The target is the Ben and cat operon transcriptional regulator from Blautia, and the sequence used here may be just one domain of it.

Target sequence: MDLKQLQYFVACAQTGSFSDATKVLYSTQPSVSKVIKSLEDTLGMQLFERLPRGIRLTVQGQKVYHYACRITNEIDVLENMASRRLLTVKYKL

The site is mostly helical. One side runs from Q7 through Q14, K23 and V24 to the loop residue Y26, and the other includes T72, N73 and the acidic pair D76 and E79.

The binder is a nanobody, with this starting sequence: QVQLVESGGGLVQPGRSLRLSCAASGYTISNKPMAWYRQAPGKQRELVASITSDGNPGYADSVKGRFTISRDNGKNTVYLQMNSLKPEDTAVYYCNVVVTGYWGQGTQVTVSS

Modelled complex:
């Protein structure tokens, strides 16, 4: 399980379709679909259910979504701290 | 402490225009992609438009050619220019920092004759 999988999951949950998730991720639908399938396999649970138009979180998906948003928010906080320090502390190999 | 505040909503007749604003405080949006969503009563929230940190926009098919997303990083604000409004555009419009839990409270747009 990695950050890309969680970011893609959050985007799919928020947009309500794999197609619209590509627009906020600047990715392709095959890539989005593969990443979501990989996450579901890793967690051993189905996160989305198919609708006639789009997708919706399952009950398990809703639980994962709450944690995924917390994780992405904390990564965002950490990245903001790093960005504030870019002027004084350089990125290193 | 992150706040996104949407404004500019209202009641307008079909064919008219509105400009929505999303002002961020406690958060700098200049390096972040931003998005507008909308939710009509009894419907799921849907993507309207997105914009990269560099200003590259994307649109839902239902609004393409009518709506324009833009950003002013100096004012820490994102805009949605909505032209040729239709009754089906009636919804609460929300601003979001892409792939985060940071959302605004929403602004109501009502298009009715």
């Amino acid at each position: 399980m990695d950050l890309k999988q969680l970011q893609y999951f959050v985007a799919c949950a928020q947009t309500g379709s794999f197609s619209d998730a590509t627009k906020v991720l600047y990715s392709t639908q095959p890539s989005v679909s593969k990443v979501i399938k990989s996450l579901e396999d890793t967690l051993g649970m189905q996160l989305f259910e198919r609708l006639p138009r789009g997708i919706r979180l399952t009950v398990q998906g809703q639980k994962v979504y709450h944690y995924a948003c917390r994780i992405t928010n904390e990564i965002d906080v950490l990245e903001n701290m790093a960005s504030r320090r870019l002027l004084t502390v350089k990125y290193k190999l | 402490q992150v706040q996104l505040v949407e404004s500019g909503g209202g009641l307008v007749q079909p064919g008219r225009s509105l400009r929505l604003s999303c002002a961020a405080s406690g958060y700098t949006i200049s390096n972040k992609p931003m998005a507008w969503y909308r939710q009509a009563p009894g419907k799921q929230r849907e993507l309207v438009a997105s914009i990269t940190s560099d200003g590259n926009p994307g649109y839902a098919d239902s609004v393409k050619g009518r709506f324009t997303i833009s950003r002013d990083n100096g004012k820490n604000t994102v805009y949605l220019q909505m032209n040729s409004l239709k009754p089906e555009d009636t919804a609460v419009y929300y601003c979001n920092v892409v792939v985060t839990g940071y959302w605004g409270q929403g602004t109501q747009v009502t298009v009715s004759s």

Residues are numbered sequentially along each chain, without an antibody numbering scheme. At the outset, the binder's CDR1 faces the acidic pair, CDR2 lies along target residues K23 to Y26, and CDR3 reaches Q7, Q14, T72 and N73. Every structure and outcome here is a computer prediction, and none has been measured in a laboratory. Each trial changes the binder and is compared with the incumbent, the best design so far.

Trial 1 makes the changes P33T/P57T, replacing prolines in CDR1 and CDR2 that have no steady contact with the target. The pair is predicted to be beneficial and becomes the incumbent. Both threonines only graze the target, but binder S50 and N56 gain backbone hydrogen bonds to target Y26, while binder T52 loses its own. Removing proline may let the backbone settle better around that tyrosine, though neither change can be credited alone.

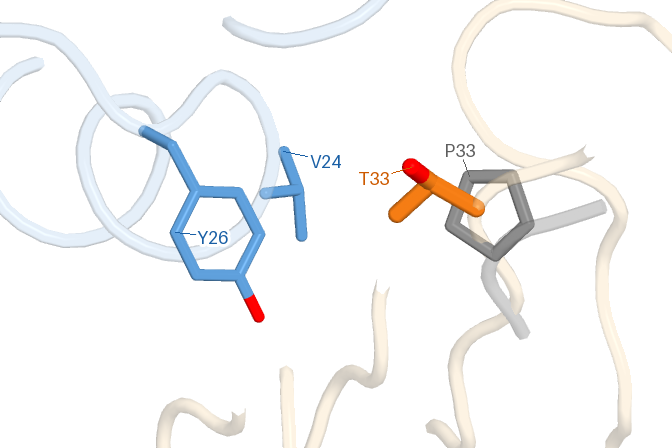
P33T beside target V24 and Y26, with the old side chain in gray, the new one in orange and target residues in blue. In every panel, a dashed line is a polar contact in that particular model; the text follows the consensus of the predictions, so the two can differ.

In trial 2, G101L adds a side chain to a CDR3 glycine whose backbone hydrogen-bonds to target N73. The change is predicted to be neutral and is not kept. Leucine preserves the bond and rests against target C69, but binder Y102 loses its packing with N73, so gain and loss may cancel.

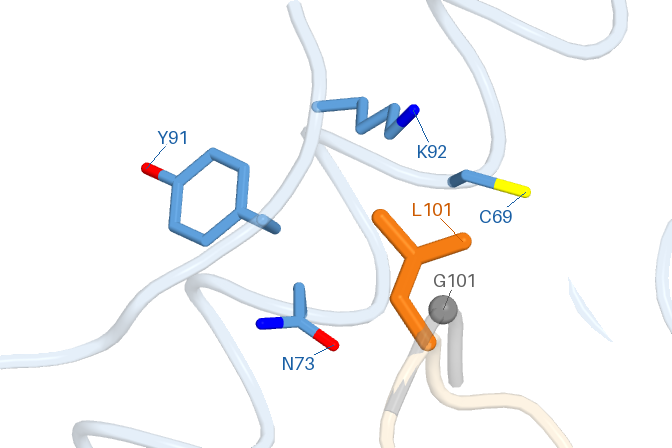
G101L with target C69, N73, Y91 and K92.

Trial 3 combines T33L/N56W. Binder T33 brushes target V24 and Y26, and N56 in CDR2 makes a backbone hydrogen bond to Y26. This combination is predicted to be strongly deleterious. The binder can no longer be placed reliably, so contacts offer no explanation, although two larger side chains could crowd the target's loop.

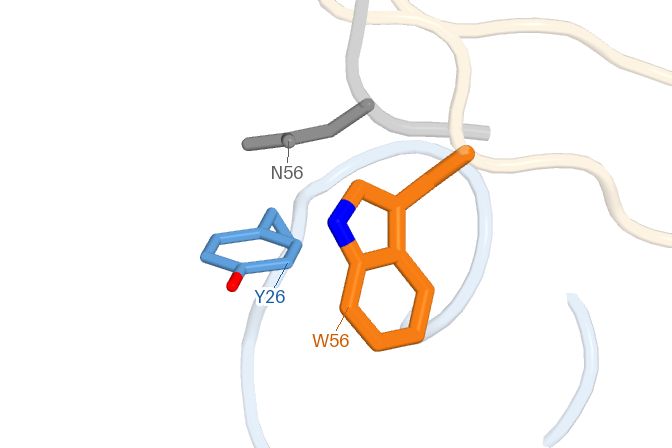
N56W near target Y26.

Trial 4, S50G/Y59F, removes two hydroxyl groups from CDR2. Binder S50 hydrogen-bonds to target Y26 and the backbone of K23 while nestling against V24 and Y26, and binder Y59 makes a backbone bond to K23. A strongly deleterious effect is predicted. Phenylalanine retains its bond, but glycine merely skims V24, and binder N56 and G58 lose their backbone bonds to Y26. The missing serine is the likelier cause, as it seems to organize this network.

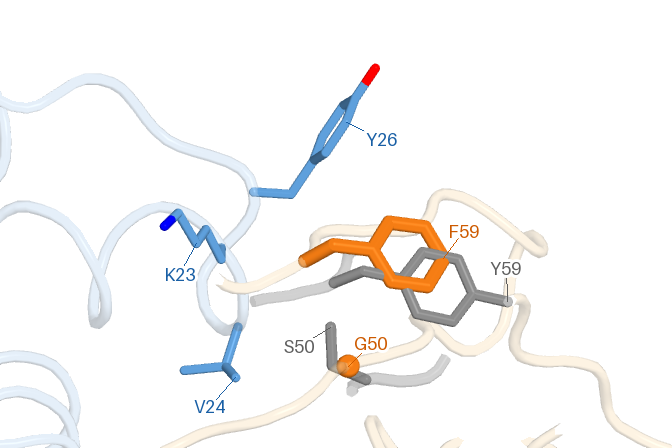
S50G/Y59F with target K23, V24 and Y26.

Y27K/N96L comes in trial 5. In CDR1, Y27 hydrogen-bonds to target D76 and lies against D76 and N80, while N96 in CDR3 has only a glancing contact with target Q14. The changes are predicted to be highly deleterious, and no dependable binding pose emerges. Lysine might seem suited to an acidic patch, but it gives up the ring's broad surface, and its effect cannot be separated from the leucine's.

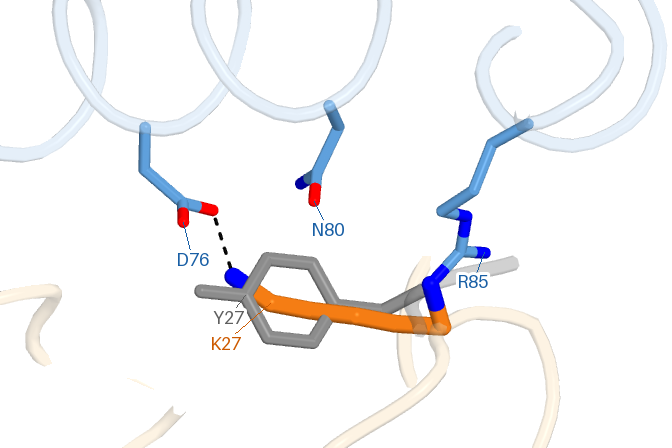
Y27K with target D76, N80 and R85.

Trial 6 tests K32R/T33N in CDR1, where K32 forms salt bridges with target D76 and E79 and T33 sits at the fringe of V24 and Y26. The prediction is neutral, so the incumbent stays. Arginine keeps the bridges and adds a hydrogen bond to the backbone of D76, while asparagine remains peripheral. Either long, positive side chain appears to serve the acidic pair.

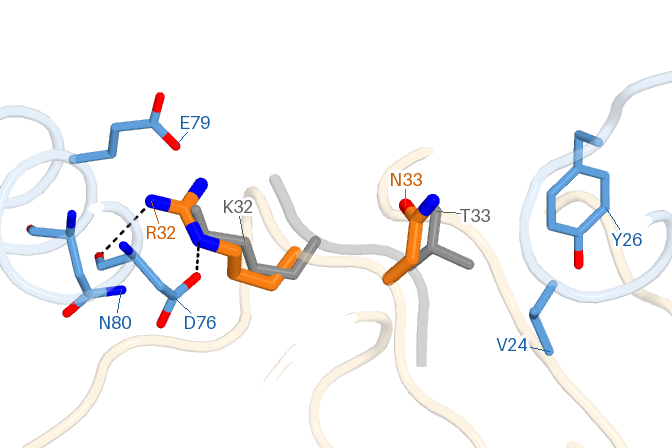
K32R/T33N with target V24, Y26, D76, E79 and N80.

In trial 7, S50I/V97I replaces the serine bonded to target K23 and Y26, along with a CDR3 valine that just reaches target D76. The pair is predicted to be strongly deleterious. With no trustworthy pose the cause is uncertain, but isoleucine at 50 lacks a hydroxyl and brings branched bulk into what looks like a snug space.

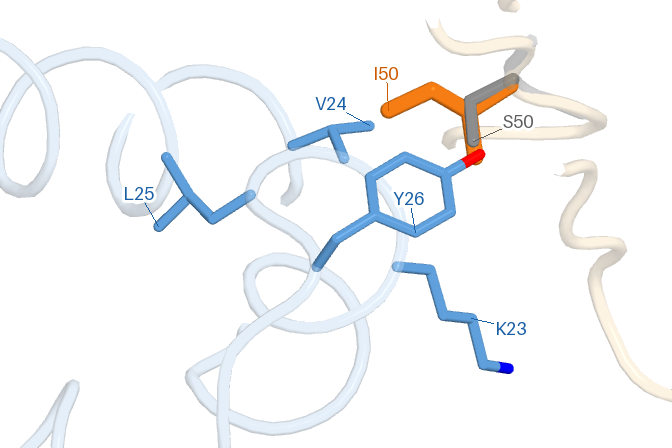
S50I with target K23, V24, L25 and Y26, the variant laid onto the earlier design's pose.

Trial 8 makes T28S/S50F. Binder T28, in CDR1, has a backbone hydrogen bond to target N80, and S50 has its network with target K23, V24 and Y26. The predicted effect is strongly deleterious. The pose shifts, with phenylalanine leaning on target D20 and V24 and making none of serine's bonds. Binder S28 has no steady contact, and K32 loses its bridge to target E79. The ring probably cannot fit without displacing the nanobody.

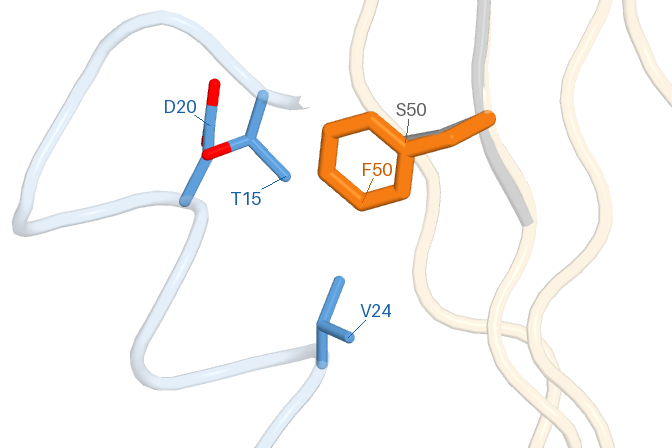
S50F with target T15, D20 and V24, the old binder laid onto the new pose.

Trial 9 is T28Q alone, at the residue whose backbone bonds to target N80. It is predicted to be neutral and is set aside. Glutamine only brushes target N80 and R84 and the bond is lost, suggesting that this edge contact contributes little.

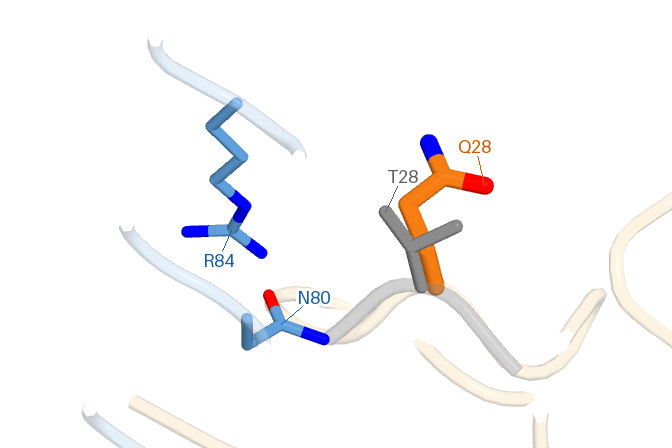
T28Q with target N80 and R84.

Trial 10 introduces G26L/N31R in CDR1. The binder's G26 has no steady contact, and N31 grazes target S83. These changes are predicted to be neutral, leaving the incumbent in place. Neither new side chain engages the target consistently, presumably because both positions lie at or beyond the rim of the interface.

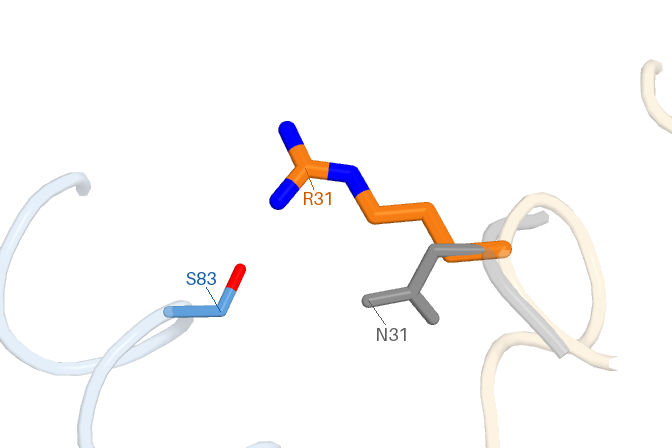
N31R near target S83.

K32W/T100R makes up trial 11. Binder K32 bridges target D76 and E79, while T100 in CDR3 sits against D76 and makes a backbone hydrogen bond to target Q14. The result is predicted to be severely deleterious, and the binder's placement becomes uncertain. Tryptophan cannot form salt bridges and arginine may be too long for threonine's place, so either could be responsible.

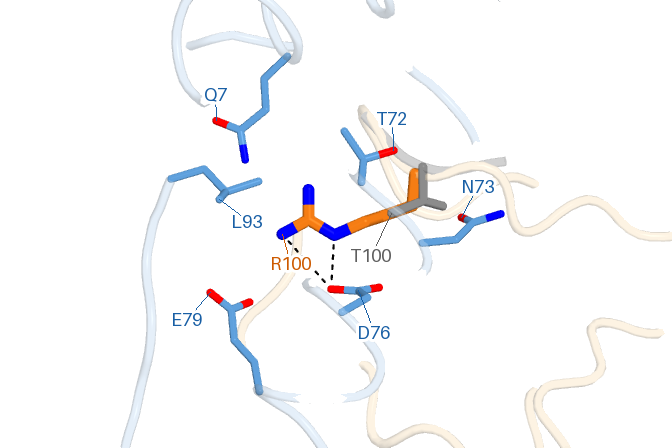
T100R with target Q7, T72, N73, D76, E79 and L93.

Trial 12, A35N/T100S, enlarges a CDR1 alanine lightly in touch with target V24 and trims the threonine that contacts target Q14 and D76. Together they are predicted to be strongly deleterious. No reliable pose is available to show why. Threonine's methyl group may matter, or asparagine may be too large and polar for position 35.

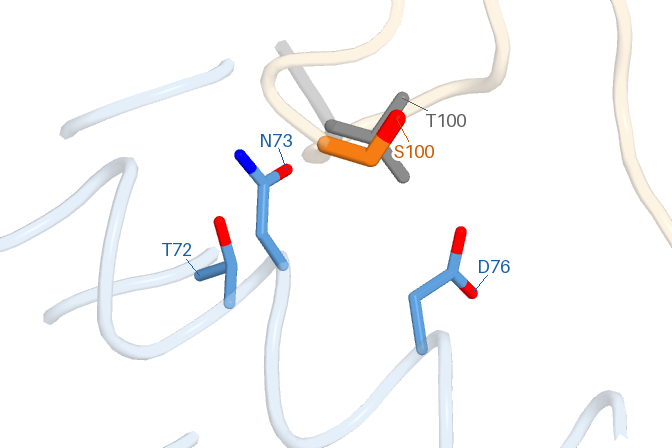
T100S with target T72, N73 and D76.

In trial 13, T28S/N56A alters two binder residues that make backbone hydrogen bonds, to target N80 and Y26 respectively. A neutral effect is predicted, and the pair is not adopted. Both bonds survive, as main-chain bonds often do when a side chain shrinks. This tolerance of T28S points to S50F as the likely problem in trial 8.

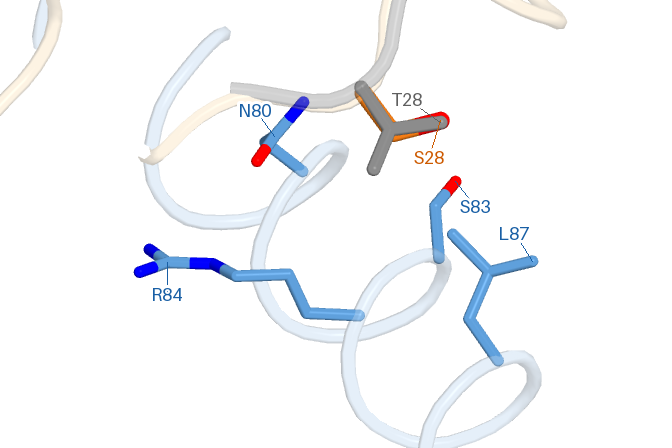
T28S with target N80, S83, R84 and L87.

Trial 14 makes the single change N96G, at the CDR3 asparagine that only skims target Q14. It is predicted to be strongly deleterious. Glycine has no steady contact, and CDR1 also suffers: Y27 and T28 let go of target N80, and K32 loses target E79. Asparagine may support the shape of the binding surface from within, a role that would also fit the outcome of Y27K/N96L.

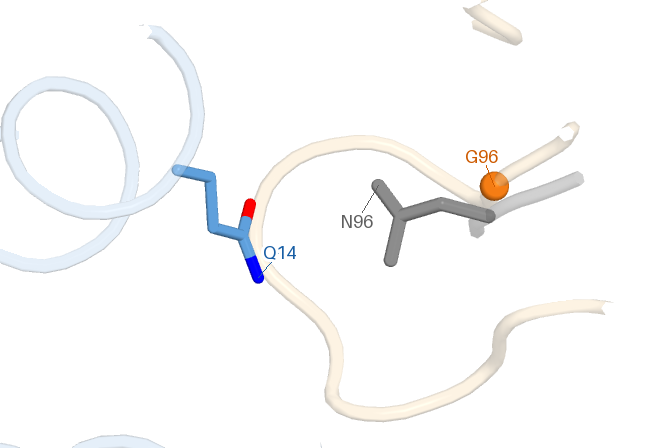
N96G near target Q14.

Trial 15 isolates K32Q, removing the charge that pairs with target D76 and E79. This is predicted to be deleterious. Glutamine hydrogen-bonds to D76 but forms no salt bridge. Set beside the result with arginine, this suggests that the acidic pair calls for a positive charge and that polarity alone falls short.

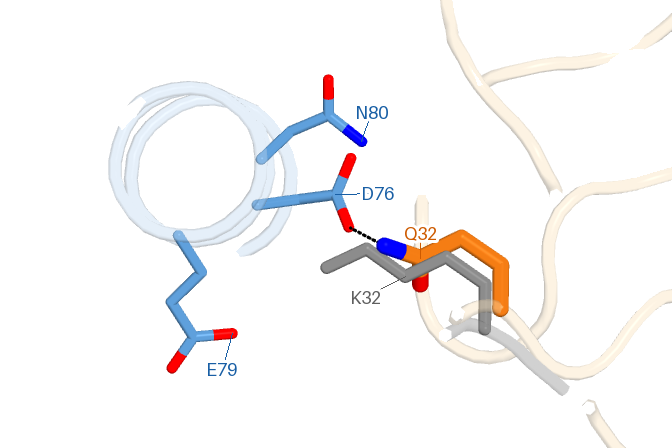
K32Q with target D76, E79 and N80.

Trial 16 pairs N56D/V98N. Binder N56 has its backbone bond to target Y26, and V98 in CDR3 rests on target V24. The pair is predicted to be highly deleterious. Aspartate keeps the bond and asparagine even adds one to the backbone of V24, though binder S50 loses its packing with Y26. Burying a polar amide against valine may cost more than the new bond returns, but the added negative charge could also contribute.

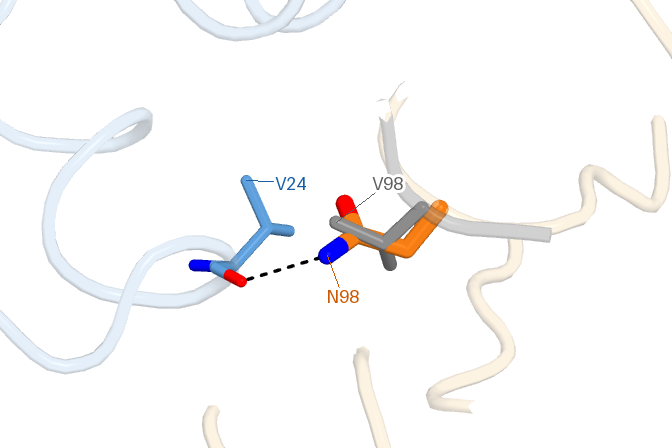
V98N beside target V24.

In trial 17, V99S replaces a CDR3 valine that lies against target Q7 and A11 and makes a backbone hydrogen bond to T72. The change is predicted to be strongly beneficial and is carried forward. Serine keeps the T72 bond and the contact with Q7, gives up A11, and gains a hydrogen bond to the backbone of Q7. A small hydroxyl-bearing side chain probably satisfies a polar group that valine could only cover.

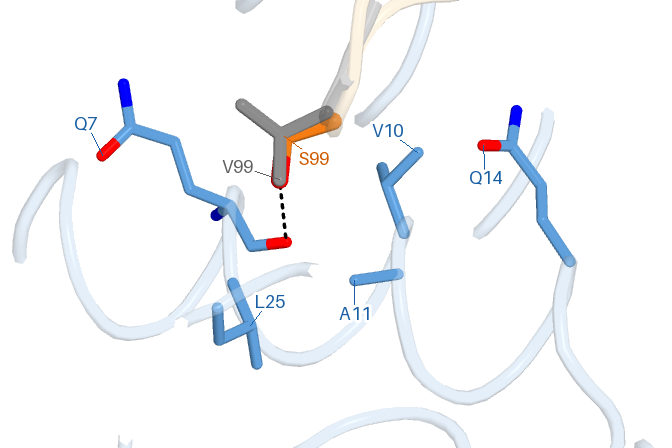
V99S with target Q7, V10, A11, Q14 and L25.

Trial 18 adds G58A/Y102H. In CDR2, G58 makes a backbone bond to target Y26. In CDR3, Y102 lies across target N73, D76 and V77 and hydrogen-bonds to the backbone of N73. The prediction is beneficial, and this design becomes the incumbent. Alanine keeps its bond and tucks against target K23 and Y26, while histidine stays on N73 and D76 and now hydrogen-bonds to D76. The added methyl, the new partner for the aspartate, or both may explain the gain.

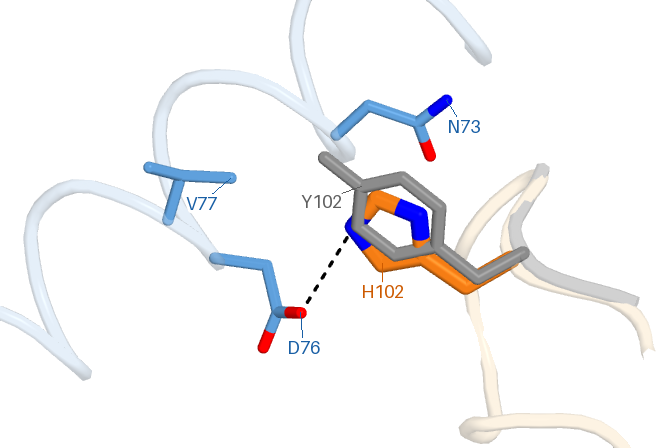
Y102H with target N73, D76 and V77.

Trial 19 tries K32H/T57I, changing the lysine that bridges target D76 and E79 and a CDR2 threonine at the edge of target Y26. It is predicted to be deleterious. Isoleucine remains marginal, and histidine hydrogen-bonds to target D76 and N80 without forming salt bridges. Histidine is mostly uncharged at neutral pH, so lost charge is again the likely reason.

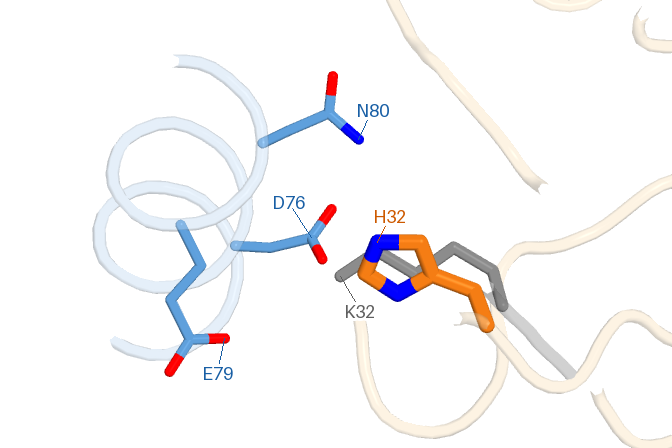
K32H with target D76, E79 and N80.

The best design overall is that of trial 18, carrying P33T/P57T/G58A/V99S/Y102H. It is predicted to be a large improvement on the start, with a confidently modelled interface.

Final sequence: QVQLVESGGGLVQPGRSLRLSCAASGYTISNKTMAWYRQAPGKQRELVASITSDGNTAYADSVKGRFTISRDNGKNTVYLQMNSLKPEDTAVYYCNVVSTGHWGQGTQVTVSS

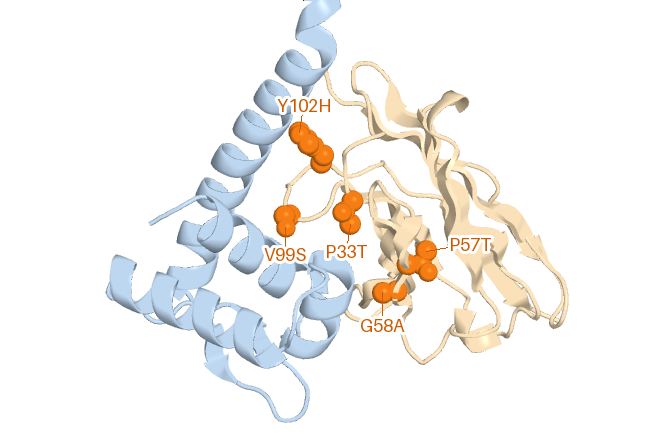
The final complex, with the target in pale blue, the binder in pale orange and side chains that differ from the start as orange spheres.

For this target, the predictions favor a long, positive side chain at binder position 32 to meet D76 and E79, with binder Y27 and H102 also hydrogen-bonding to D76. Around target K23 to Y26, they favor serine at binder position 50, alanine at 58 and a CDR2 backbone able to make hydrogen bonds, with threonines preferred to the prolines at 33 and 57 as a pair. In CDR3 they favor serine at 99 for the backbone of target Q7 and asparagine at 96. They also support, less directly, keeping valine at 98 against target V24 and threonine at 100. Binder framework residues Y37, L47, D61 and W103 complete the modelled interface along target Q14 to V24.

The predictions argue against removing the charge at binder position 32, putting glycine at 96, or replacing the serine at 50 with glycine or a bulky hydrophobic residue, although those last changes were only tried in pairs. Larger side chains at binder positions 26, 28, 31 and 101 are tolerated but bring no predicted gain.